Mutations at the interface of an antibody Fv and a DUF2187 protein

The target is a DUF2187 domain-containing protein from Bacillota.

Target sequence: MGQIVEFTMEREGLVKEGDRVELKEDCASTMSGQMYYYTIKDAIAMSSNLKRPLKKLSGTVIKVEPQISIYMVSVEIDEE

Starting Fv, numbered sequentially along each chain: VH: QVQLQESGPGLVKPSETLSLTCTVSGFSVSDYNLHWVRQAPGKGLEWLGVINYKGETAYNTPFTSRLTISVDTSKNQFSLKLSSVTAADTAVYYCARYQLLALAHWGQGTLVTVSS VL: EIVLTQSPDFQSVTPKEKVTITCRASQSGSYLFHWYQQKPDQSPKLLIKHVSTLESGIPSRFSGSGSGTDFTLTINSLEAEDAATYYCQQQDGDVWTFGQGTKLEIK

Predicted structure:
Amino acid sequence: MGQIVEFTMEREGLVKEGDRVELKEDCASTMSGQMYYYTIKDAIAMSSNLKRPLKKLSGTVIKVEPQISIYMVSVEIDEE
Amino acid sequence: QVQLQESGPGLVKPSETLSLTCTVSGFSVSDYNLHWVRQAPGKGLEWLGVINYKGETAYNTPFTSRLTISVDTSKNQFSLKLSSVTAADTAVYYCARYQLLALAHWGQGTLVTVSS
Amino acid sequence: EIVLTQSPDFQSVTPKEKVTITCRASQSGSYLFHWYQQKPDQSPKLLIKHVSTLESGIPSRFSGSGSGTDFTLTINSLEAEDAATYYCQQQDGDVWTFGQGTKLEIK
């Protein structure tokens, strides 16, 4: 089972369960090294900060959970 | 062009209900998450709450018992009601639109004074 | 509850100087962290989104950086029009928190 990464998505329906997605990696420099965050292409969705980069930039949407101001999207990252 | 404009009475008596409307243009209220933020004179910004494009609301914890945010899609407006006001509710009230995971568009703000 | 504490509260600066404003979160935050500029008698304006991305139309003298709990707004060569109050803001799910603000005045 691959790593599961959560994303904050702005709008319903930009992705759905079972979708294959591609990610864009970005990083920010810190006093203790790099922090990584990811955007789901075409979904207006951004991950929380990760301390270690993902080894793959693609995965499958396994859950979309609505909240009030956002949608929480869980993506299972492909295994090596 | 995206525009938001707050309107409502500038003076409200203590214990009454503060009622404001945000009229928007360049987009539909049914397509975006819409927020209210206020700023007491000389103070910082305070988030009040959000209504999402489905009409569901979330409120900042101190306001959950007094705040109602609603939408009127036929008029392309959304509104704020804050009950049982005191002098501490005197502030400039802003409406704002959430876009690209940030509050990207703001109204001009309207001052509401709570005074006996 | 996340509290955002800015430093300094107020700074009087000379044009062309480099200005640094910091914002510290009481708990580790997300990259849904933004800076707003509010000029006198105006509404807030989104300046920098997602820690370091300049909003369209914002001059390149503004930059943002940060990590974990510590975030920085930098103005590399201050101009008179930058006299304003600056607010940091963080979103975590449905929780929205603003810093107390940093007022910059130009001498």
């Amino acid at each position: 089972m691959g790593q599961i990464v959560e994303f904050t998505m702005e709008r319903e329906g930009l992705v759905k369960e079972g979708d294959r997605v591609e990610l864009k990696e970005d990083c920010a420099s810190t006093m203790s090294g790099q922090m990584y965050y990811y955007t789901i292409k075409d979904a207006i969705a951004m991950s929380s900060n990760l301390k270690r980069p993902l080894k793959k930039l693609s995965g499958t949407v396994i859950k979309v959970e609505p909240q009030i101001s956002i949608y929480m999207v869980s993506v299972e990252i492909d295994e090596e | 062009q995206v525009q938001l404009q707050e309107s409502g009475p500038g003076l409200v008596k203590p214990s009454e209900t503060l009622s404001l409307t945000c009229t928007v243009s360049g987009f539909s209220v049914s397509d975006y998450n819409l927020h209210w933020v206020r700023q007491a004179p000389g103070k910082g910004l305070e988030w009040l709450g959000v209504i999402n494009y489905k009409g569901e609301t979330a409120y900042n914890t101190p306001f959950t018992s007094r705040l109602t945010i609603s939408v009127d899609t036929s008029k392309n407006q959304f509104s704020l009601k804050l009950s049982s006001v005191t002098a501490a509710d005197t502030a400039v009230y802003y409406c704002a639109r959430y876009q690209l995971l940030a509050l990207a568009h703001w109204g001009q703000g309207t001052l509401v004074t709570v005074s006996s | 509850e996340i509290v955002l504490t800015q430093s300094p509260d107020f700074q009087s600066v000379t044009p062309k100087e480099k200005v640094t404003i910091t914002c510290r979160a009481s708990q580790s935050g997300s990259y849904l962290f933004h800076w707003y500029q509010q000029k006198p008698d105006q509404s807030p304006k989104l300046l920098i989104k997602h820690v370091s991305t300049l909003e369209s139309g914002i001059p390149s003298r503004f930059s943002g950086s940060g990590s974990g709990t510590d975030f920085t707004l930098t103005i590399n060569s201050l101009e008179a029009e930058d006299a304003a109050t600056y607010y940091c803001q963080q979103q975590d799910g449905d929780v929205w928190t603003f810093g107390q603000g940093t007022k910059l005045e130009i001498k």

All structures and binding outcomes described here are computational estimates, and none has been measured.

The first design, heavy-chain p.Tyr98Val/p.Leu100Asn with light-chain p.Asp94Trp, is predicted to bind worse than the starting Fv, which remains the template for further mutation. In the template, heavy-chain Tyr98 rests against target Glu10 and Ile70, and heavy-chain Leu100 against target Ile44, while light-chain Asp94 hydrogen-bonds to target Ile68 and Ser69. The mutant cannot be placed reliably, so lost packing and hydrogen bonding are only a plausible explanation.

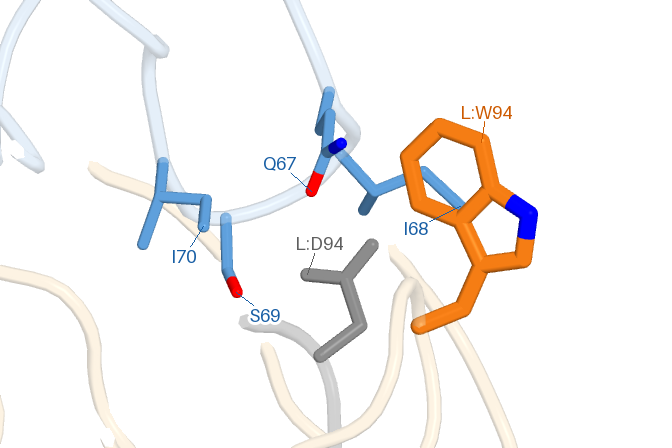
Light-chain p.Asp94Trp beside target Gln67 to Ile70, with the old side chain gray, the new one orange and target residues blue. Here and below, any dashes link polar atoms that lie close in one sampled model; the text follows the consensus of the predictions, so the two can differ.

With light-chain p.Gln91Tyr/p.Trp96Ser, predicted affinity falls. Both original residues graze target Ser69, and light-chain Gln91 also reaches target Ile70. Enlarging one and shrinking the other may reshape the surface that receives this loop, but the new arrangement is uncertain.

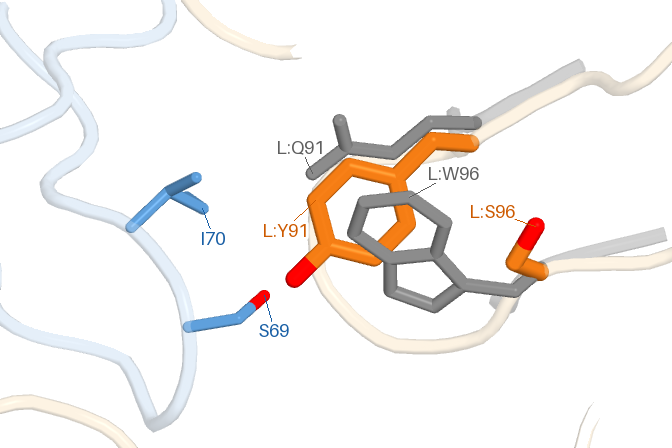
Light-chain p.Gln91Tyr/p.Trp96Ser, superposed on the template's pose, near target Ser69 and Ile70.

Heavy-chain p.Val50Phe/p.Ala58Val with light-chain p.Gln91Ile is predicted to weaken binding. The small heavy-chain Val50 and Ala58 sit against target Ser69 and Ile68, respectively. Larger groups could crowd that loop, and the light-chain mutation removes an amide beside it, although no dependable model shows either effect.

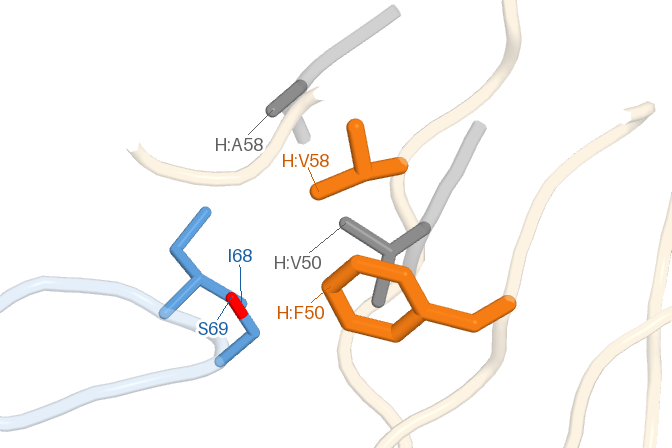
Heavy-chain p.Val50Phe/p.Ala58Val beside target Ile68 and Ser69.

On introducing heavy-chain p.Asn52Gln/p.Tyr53Ala, the modelled interaction gets weaker. Heavy-chain Asn52 originally hydrogen-bonds to the backbone of target Ile68, and heavy-chain Tyr53 to target Tyr71 and the Glu12 backbone. The new contacts are unresolved, but glutamine holds its amide farther out, and alanine has no side-chain donor or acceptor.

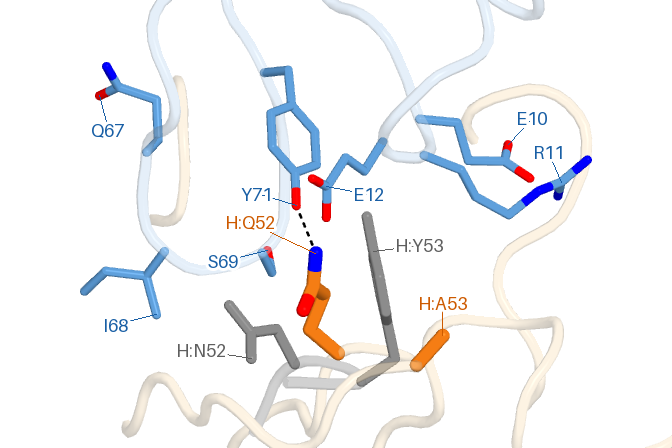
Heavy-chain p.Asn52Gln/p.Tyr53Ala with target Glu10 to Glu12, Gln67 to Ser69, and Tyr71.

For heavy-chain p.Tyr98Arg/p.Leu101Lys with light-chain p.Asp94Leu, predicted affinity decreases sharply. Both original heavy-chain residues lie against target Glu10, and the leucine also covers target Ile44 and Ala45. Positive charges might seem suited to a glutamate, but the surroundings are largely nonpolar, and burying charge is costly. Leucine also cannot supply the side-chain hydrogen bonds of light-chain Asp94. Without a trustworthy pose, both explanations remain inferences.

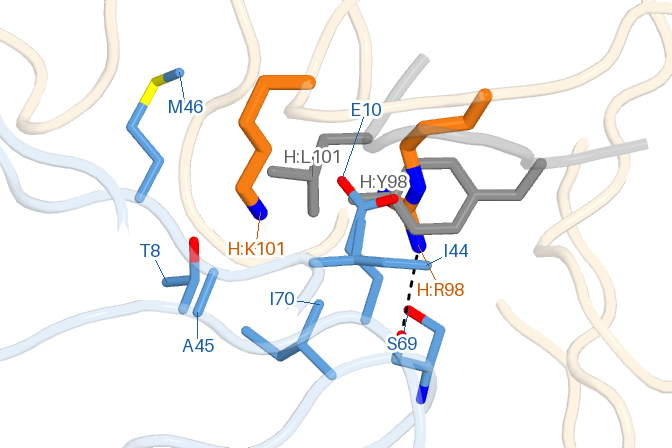
Heavy-chain p.Tyr98Arg/p.Leu101Lys among target Thr8, Glu10, Ile44 to Met46, and Ile70.

The design with heavy-chain p.Asp31Thr/p.Leu101Tyr and light-chain p.Ser30Leu is predicted to bind worse. In the template, heavy-chain Asp31 bonds to target Arg11 through its own backbone, and light-chain Ser30 has no consistent partner. A rigid ring may fit poorly where heavy-chain Leu101 meets target Ile44 and Ala45, though the mutant's placement is too doubtful to tell.

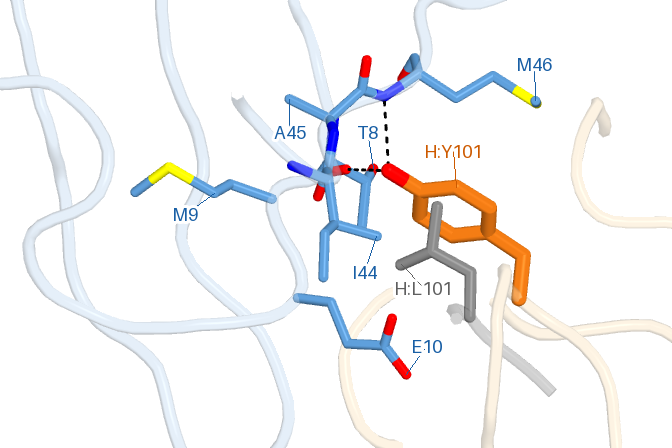
Heavy-chain p.Leu101Tyr with target Thr8 to Glu10 and Ile44 to Met46.

Light-chain p.Tyr31Ile/p.His50Ile/p.Asp94Ser is predicted to weaken binding, so the starting Fv is still the template. The mutations remove rings that brush or press against target Met46, along with the carboxylate that engages target Ile68 and Ser69. Either loss could matter, and no reliable geometry emerges to distinguish them.

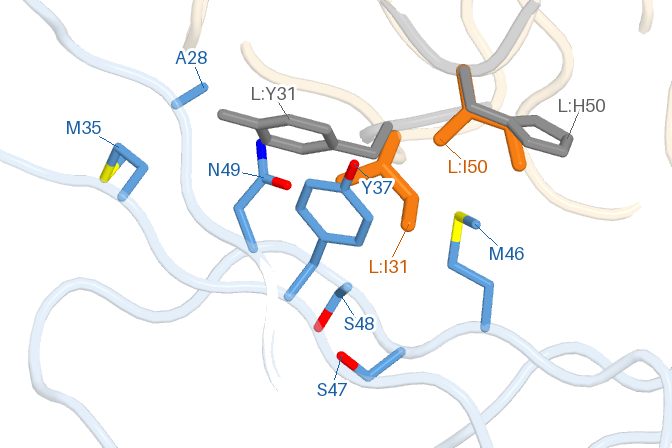
Light-chain p.Tyr31Ile/p.His50Ile, superposed on the template's pose, near target Tyr37 and Met46 to Asn49.

With heavy-chain p.Leu100Asp and light-chain p.Asp92Tyr/p.Gly93Tyr, predicted affinity rises greatly, and this design becomes the template. Where glycine only skimmed the surface, light-chain Tyr93 lies against target Gln67 and Met72 and bonds through its backbone to target Ser69. Light-chain Trp96 gains a hydrogen bond to that serine, and heavy-chain Tyr53 and Leu101 gain packing against target Arg11 and Thr8, respectively. Light-chain position 92 has no stable contact before or after. Heavy-chain Asp100 keeps the backbone bond to target Glu10, but gives up packing on target Ile44 and brings like charges together. The added packing plausibly outweighs these costs, although no mutation is tested alone.

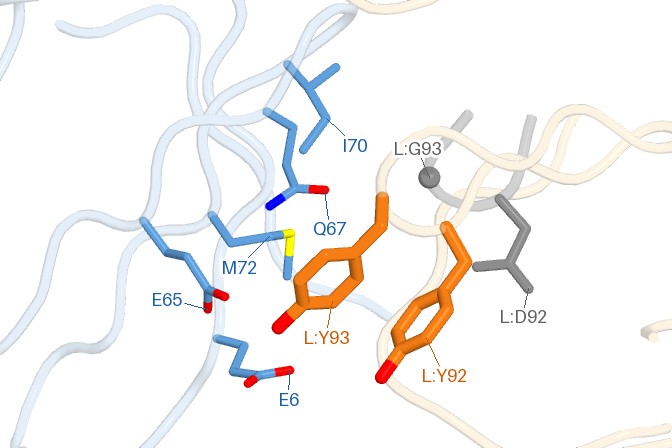
Light-chain p.Asp92Tyr/p.Gly93Tyr with target Glu6, Glu65, Gln67, Ile70 and Met72.

Heavy-chain p.Tyr32Asn/p.Tyr53Ile with light-chain p.Tyr93Phe makes the modelled interaction much weaker. Neither new heavy-chain residue holds a contact, so the links from heavy-chain Tyr53 to target Arg11, Glu12 and Tyr71 disappear, as does the bond from heavy-chain Asp31 to that arginine. Light-chain Phe93 retains target Met72 but loses Gln67 and Ser69. New light-chain contacts with target Ser48 and Thr30 apparently cannot offset a looser hold on both loops.

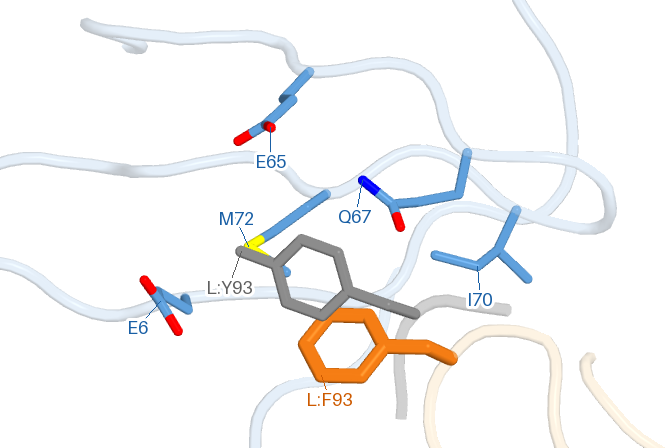
Light-chain p.Tyr93Phe near target Glu65, Gln67, Ile70 and Met72.

Combining heavy-chain p.Tyr53Arg/p.Tyr98Phe with light-chain p.Leu32Gly lowers predicted affinity. Heavy-chain Arg53 puts a positive charge beside target Arg11 in place of tyrosine's packing and hydrogen bonds, and light-chain Gly32 no longer reaches target Thr8 and Met46. Heavy-chain Phe98 preserves the contacts with target Glu10 and Ile70, making the other mutations the likelier causes.

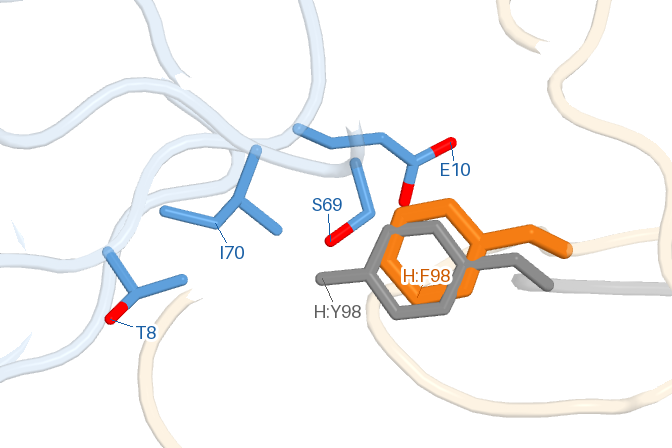
Heavy-chain p.Tyr98Phe with target Thr8, Glu10, Ser69 and Ile70.

Heavy-chain p.Glu56Lys/p.Tyr98Phe with light-chain p.Tyr31Phe is predicted to strengthen binding, and all three mutations enter the template. Each position keeps its partners: target Ile68 for heavy-chain Lys56, target Glu10 and Ile70 for heavy-chain Phe98, and a glancing touch of target Ser48 for light-chain Phe31. Elsewhere, light-chain His50 and Gln91 settle against target Tyr37 and Ile70, respectively. This suggests a subtle adjustment of fit, since the mutated residues' own contacts do not explain the gain.

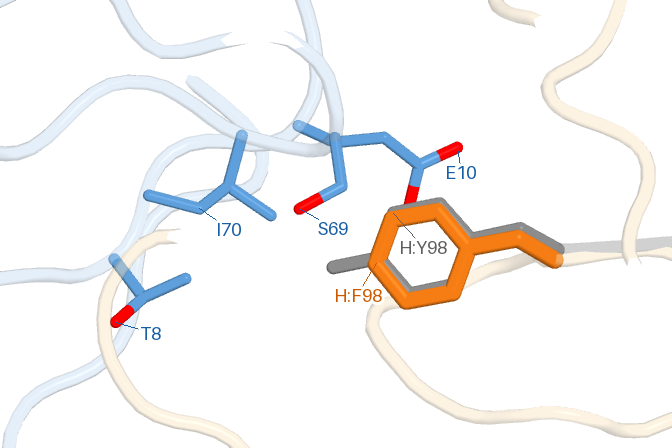
Target Thr8, Glu10, Ser69 and Ile70 around heavy-chain p.Tyr98Phe.

The light-chain p.Ser30Ile/p.Leu32Gly/p.Trp96Ile design is predicted to bind far worse. In the template, light-chain Ser30 and Trp96 hydrogen-bond to target Glu6 and Ser69, respectively, which isoleucine side chains cannot do. Glycine again abandons target Thr8 and Met46. Light-chain Phe31 picks up packing against target Glu6 and Thr8, but this seems a poor substitute.

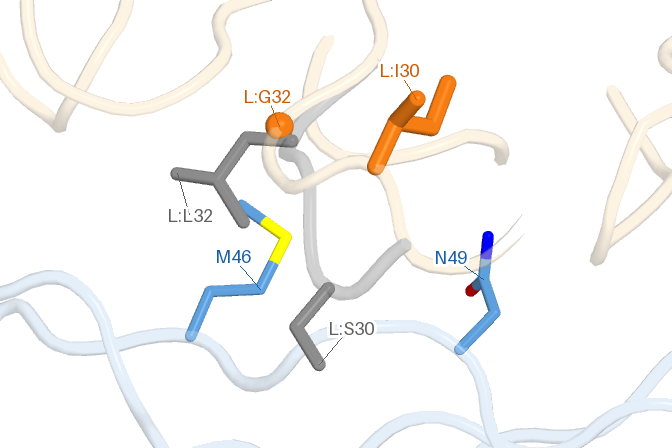
Light-chain p.Ser30Ile/p.Leu32Gly near target Met46 and Asn49, with the template superposed on the new pose.

Heavy-chain p.Lys56Glu with light-chain p.Phe31Tyr/p.Thr53Glu leaves predicted affinity about the same, and the template is kept. Either charge at heavy-chain position 56 lies against target Ile68, suggesting that the hydrocarbon stem makes the contact. Light-chain Tyr31 still grazes target Ser48, and light-chain Glu53 preserves threonine's hydrogen bond to target Tyr37, although light-chain His50 loses its packing there. The tolerance of both reversions hints that heavy-chain Phe98 supplies the earlier gain, but the additional mutation prevents a clean assignment.

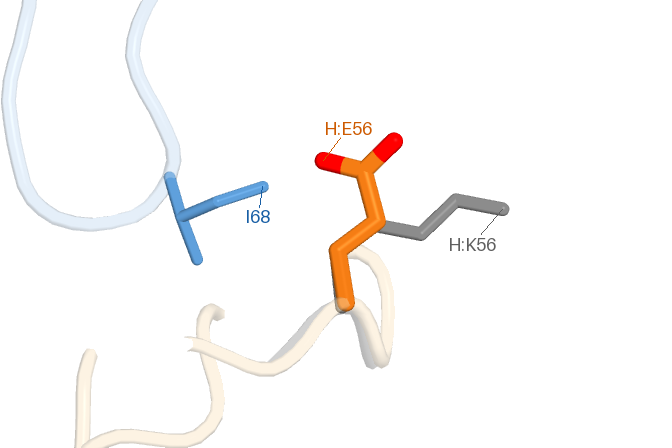
Heavy-chain p.Lys56Glu beside target Ile68.

With light-chain p.Leu32Tyr/p.Asp94Ser, predicted affinity falls steeply. Light-chain Tyr32 actually makes more contacts than leucine, including hydrogen bonds to the target backbone at Thr8, Met46 and Ser48. However, light-chain Ser30 loses target Glu6, and light-chain His50 loses target Tyr37. Light-chain Ser94 still bonds to the target backbone, but lacks aspartate's bond to the target Ser69 side chain and its packing on target Gln67 and Ile68. Contacts gained at one position can thus accompany a poorer fit overall.

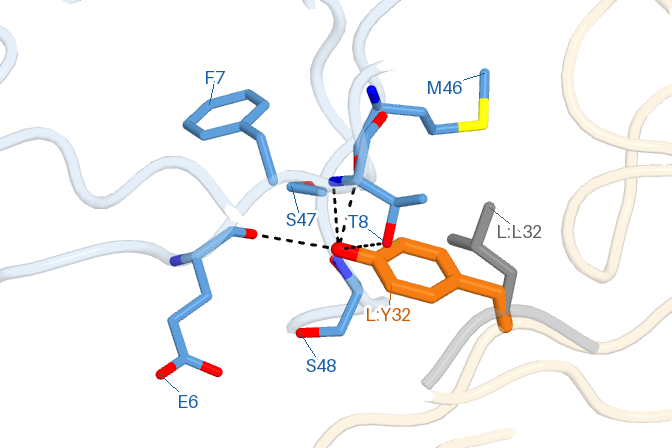
Light-chain p.Leu32Tyr with target Glu6 to Thr8 and Met46 to Ser48.

Heavy-chain p.Ala58Tyr with light-chain p.Tyr93Thr/p.Asp94Pro is predicted to weaken binding. Heavy-chain Tyr58 stays against target Ile68. Light-chain Thr93 engages target Gln67 and Ile70, but forfeits the packing on target Met72 and the hydrogen bond to target Glu65 that tyrosine makes in this template. Light-chain Pro94 keeps none of aspartate's contacts, and light-chain Trp96 loses its bond to target Ser69. The grip on this target loop probably suffers as a whole.

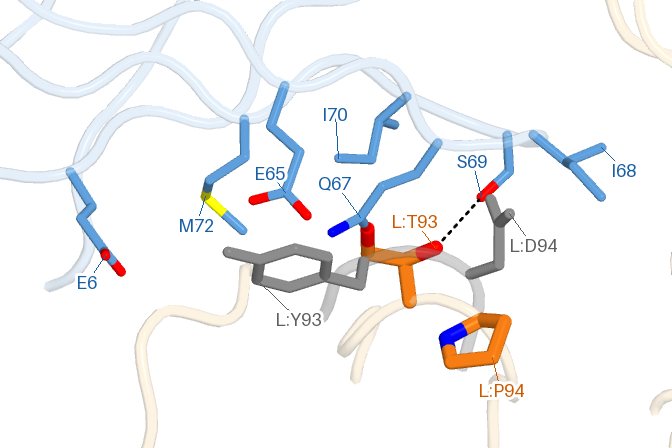
Light-chain p.Tyr93Thr/p.Asp94Pro with target Glu65, Gln67 to Ile70, and Met72.

For heavy-chain p.Ala102Val with light-chain p.His50Tyr, predicted affinity increases, and the pair is carried into the template. Light-chain Tyr50 meets target Tyr37 and Met46, as histidine did, and its larger ring may cover these aromatic and sulfur-containing side chains more fully. Heavy-chain position 102 has no persistent target contact with either residue, although valine could help indirectly by supporting its loop.

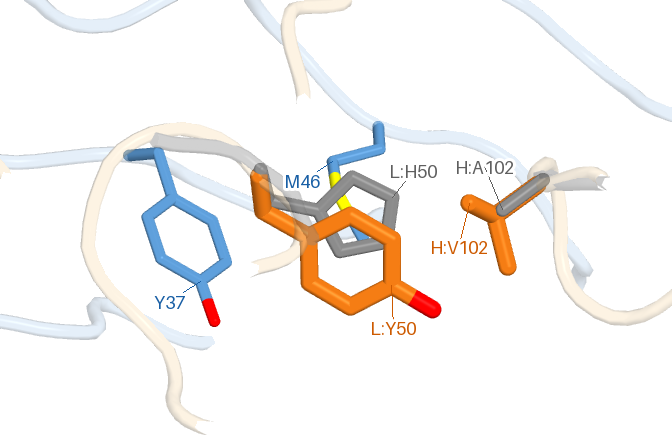
Light-chain p.His50Tyr and heavy-chain p.Ala102Val with target Tyr37 and Met46.

With heavy-chain p.Tyr32Trp and light-chain p.Phe31Val/p.Asp94Asn, the modelled interaction gets weaker. The first two positions touch the target only lightly, before and after. Light-chain Asn94 retains the hydrogen bonds to target Ile68 and Ser69 but loses packing on target Gln67 and Ile68. A neutral amide may also accept those bonds less strongly than a carboxylate.

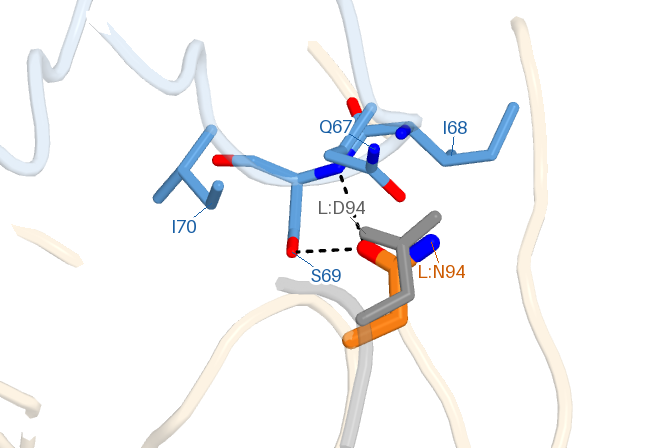
Light-chain p.Asp94Asn beside target Gln67 to Ile70.

The best design overall therefore carries heavy-chain p.Glu56Lys/p.Tyr98Phe/p.Leu100Asp/p.Ala102Val and light-chain p.Tyr31Phe/p.His50Tyr/p.Asp92Tyr/p.Gly93Tyr. It is predicted to bind far better than the starting Fv, and its interface is modelled with confidence.

Final Fv: VH: QVQLQESGPGLVKPSETLSLTCTVSGFSVSDYNLHWVRQAPGKGLEWLGVINYKGKTAYNTPFTSRLTISVDTSKNQFSLKLSSVTAADTAVYYCARFQDLVLAHWGQGTLVTVSS VL: EIVLTQSPDFQSVTPKEKVTITCRASQSGSFLFHWYQQKPDQSPKLLIKYVSTLESGIPSRFSGSGSGTDFTLTINSLEAEDAATYYCQQQYYDVWTFGQGTKLEIK

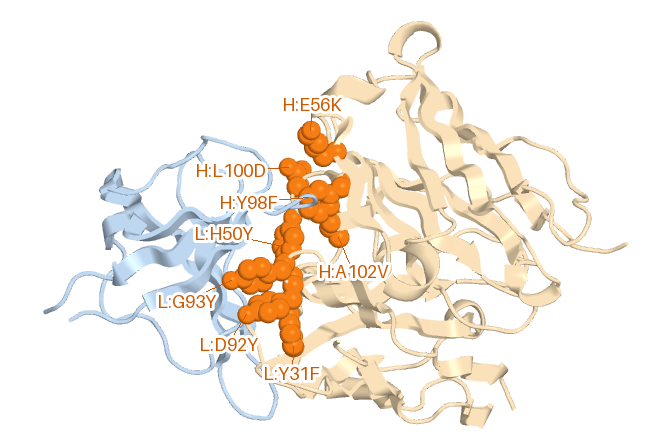
The whole final complex, with the target pale blue, the binder pale orange and side chains that differ from the start as orange spheres.

The predictions favor a binder that surrounds the target loop from Gln67 to Ile70 with both hydrogen bonds and packing, although preferences at single positions are inferred from combined mutations. On the light chain this means Asp94 and Trp96 bonding to target Ser69, Tyr93 reaching target Glu65, Gln67 and Met72, and Tyr92, which also meets that methionine in the final model. Heavy-chain Asn33 and Asn52 bond to the loop's backbone. At target Glu10 to Glu12, the favored heavy-chain residues are Tyr53, Lys54 for a salt bridge to target Glu12, an aromatic ring at position 98, and the aliphatic Leu101, which extends to target Ile44 to Met46. Around target Met46, the models prefer light-chain Leu32 and Tyr50, flanked by polar groups at light-chain positions 30 and 53 for target Glu6 and Tyr37.

The predictions disfavor every design that replaces light-chain Leu32, Asp94 or Trp96, or heavy-chain Tyr53 or Leu101. They also argue against positive charge at heavy-chain positions 53, 98 and 101, whereas heavy-chain position 56 appears to accept either sign. Added bulk is favored where it extends the interface while leaving the existing hydrogen bonds in place.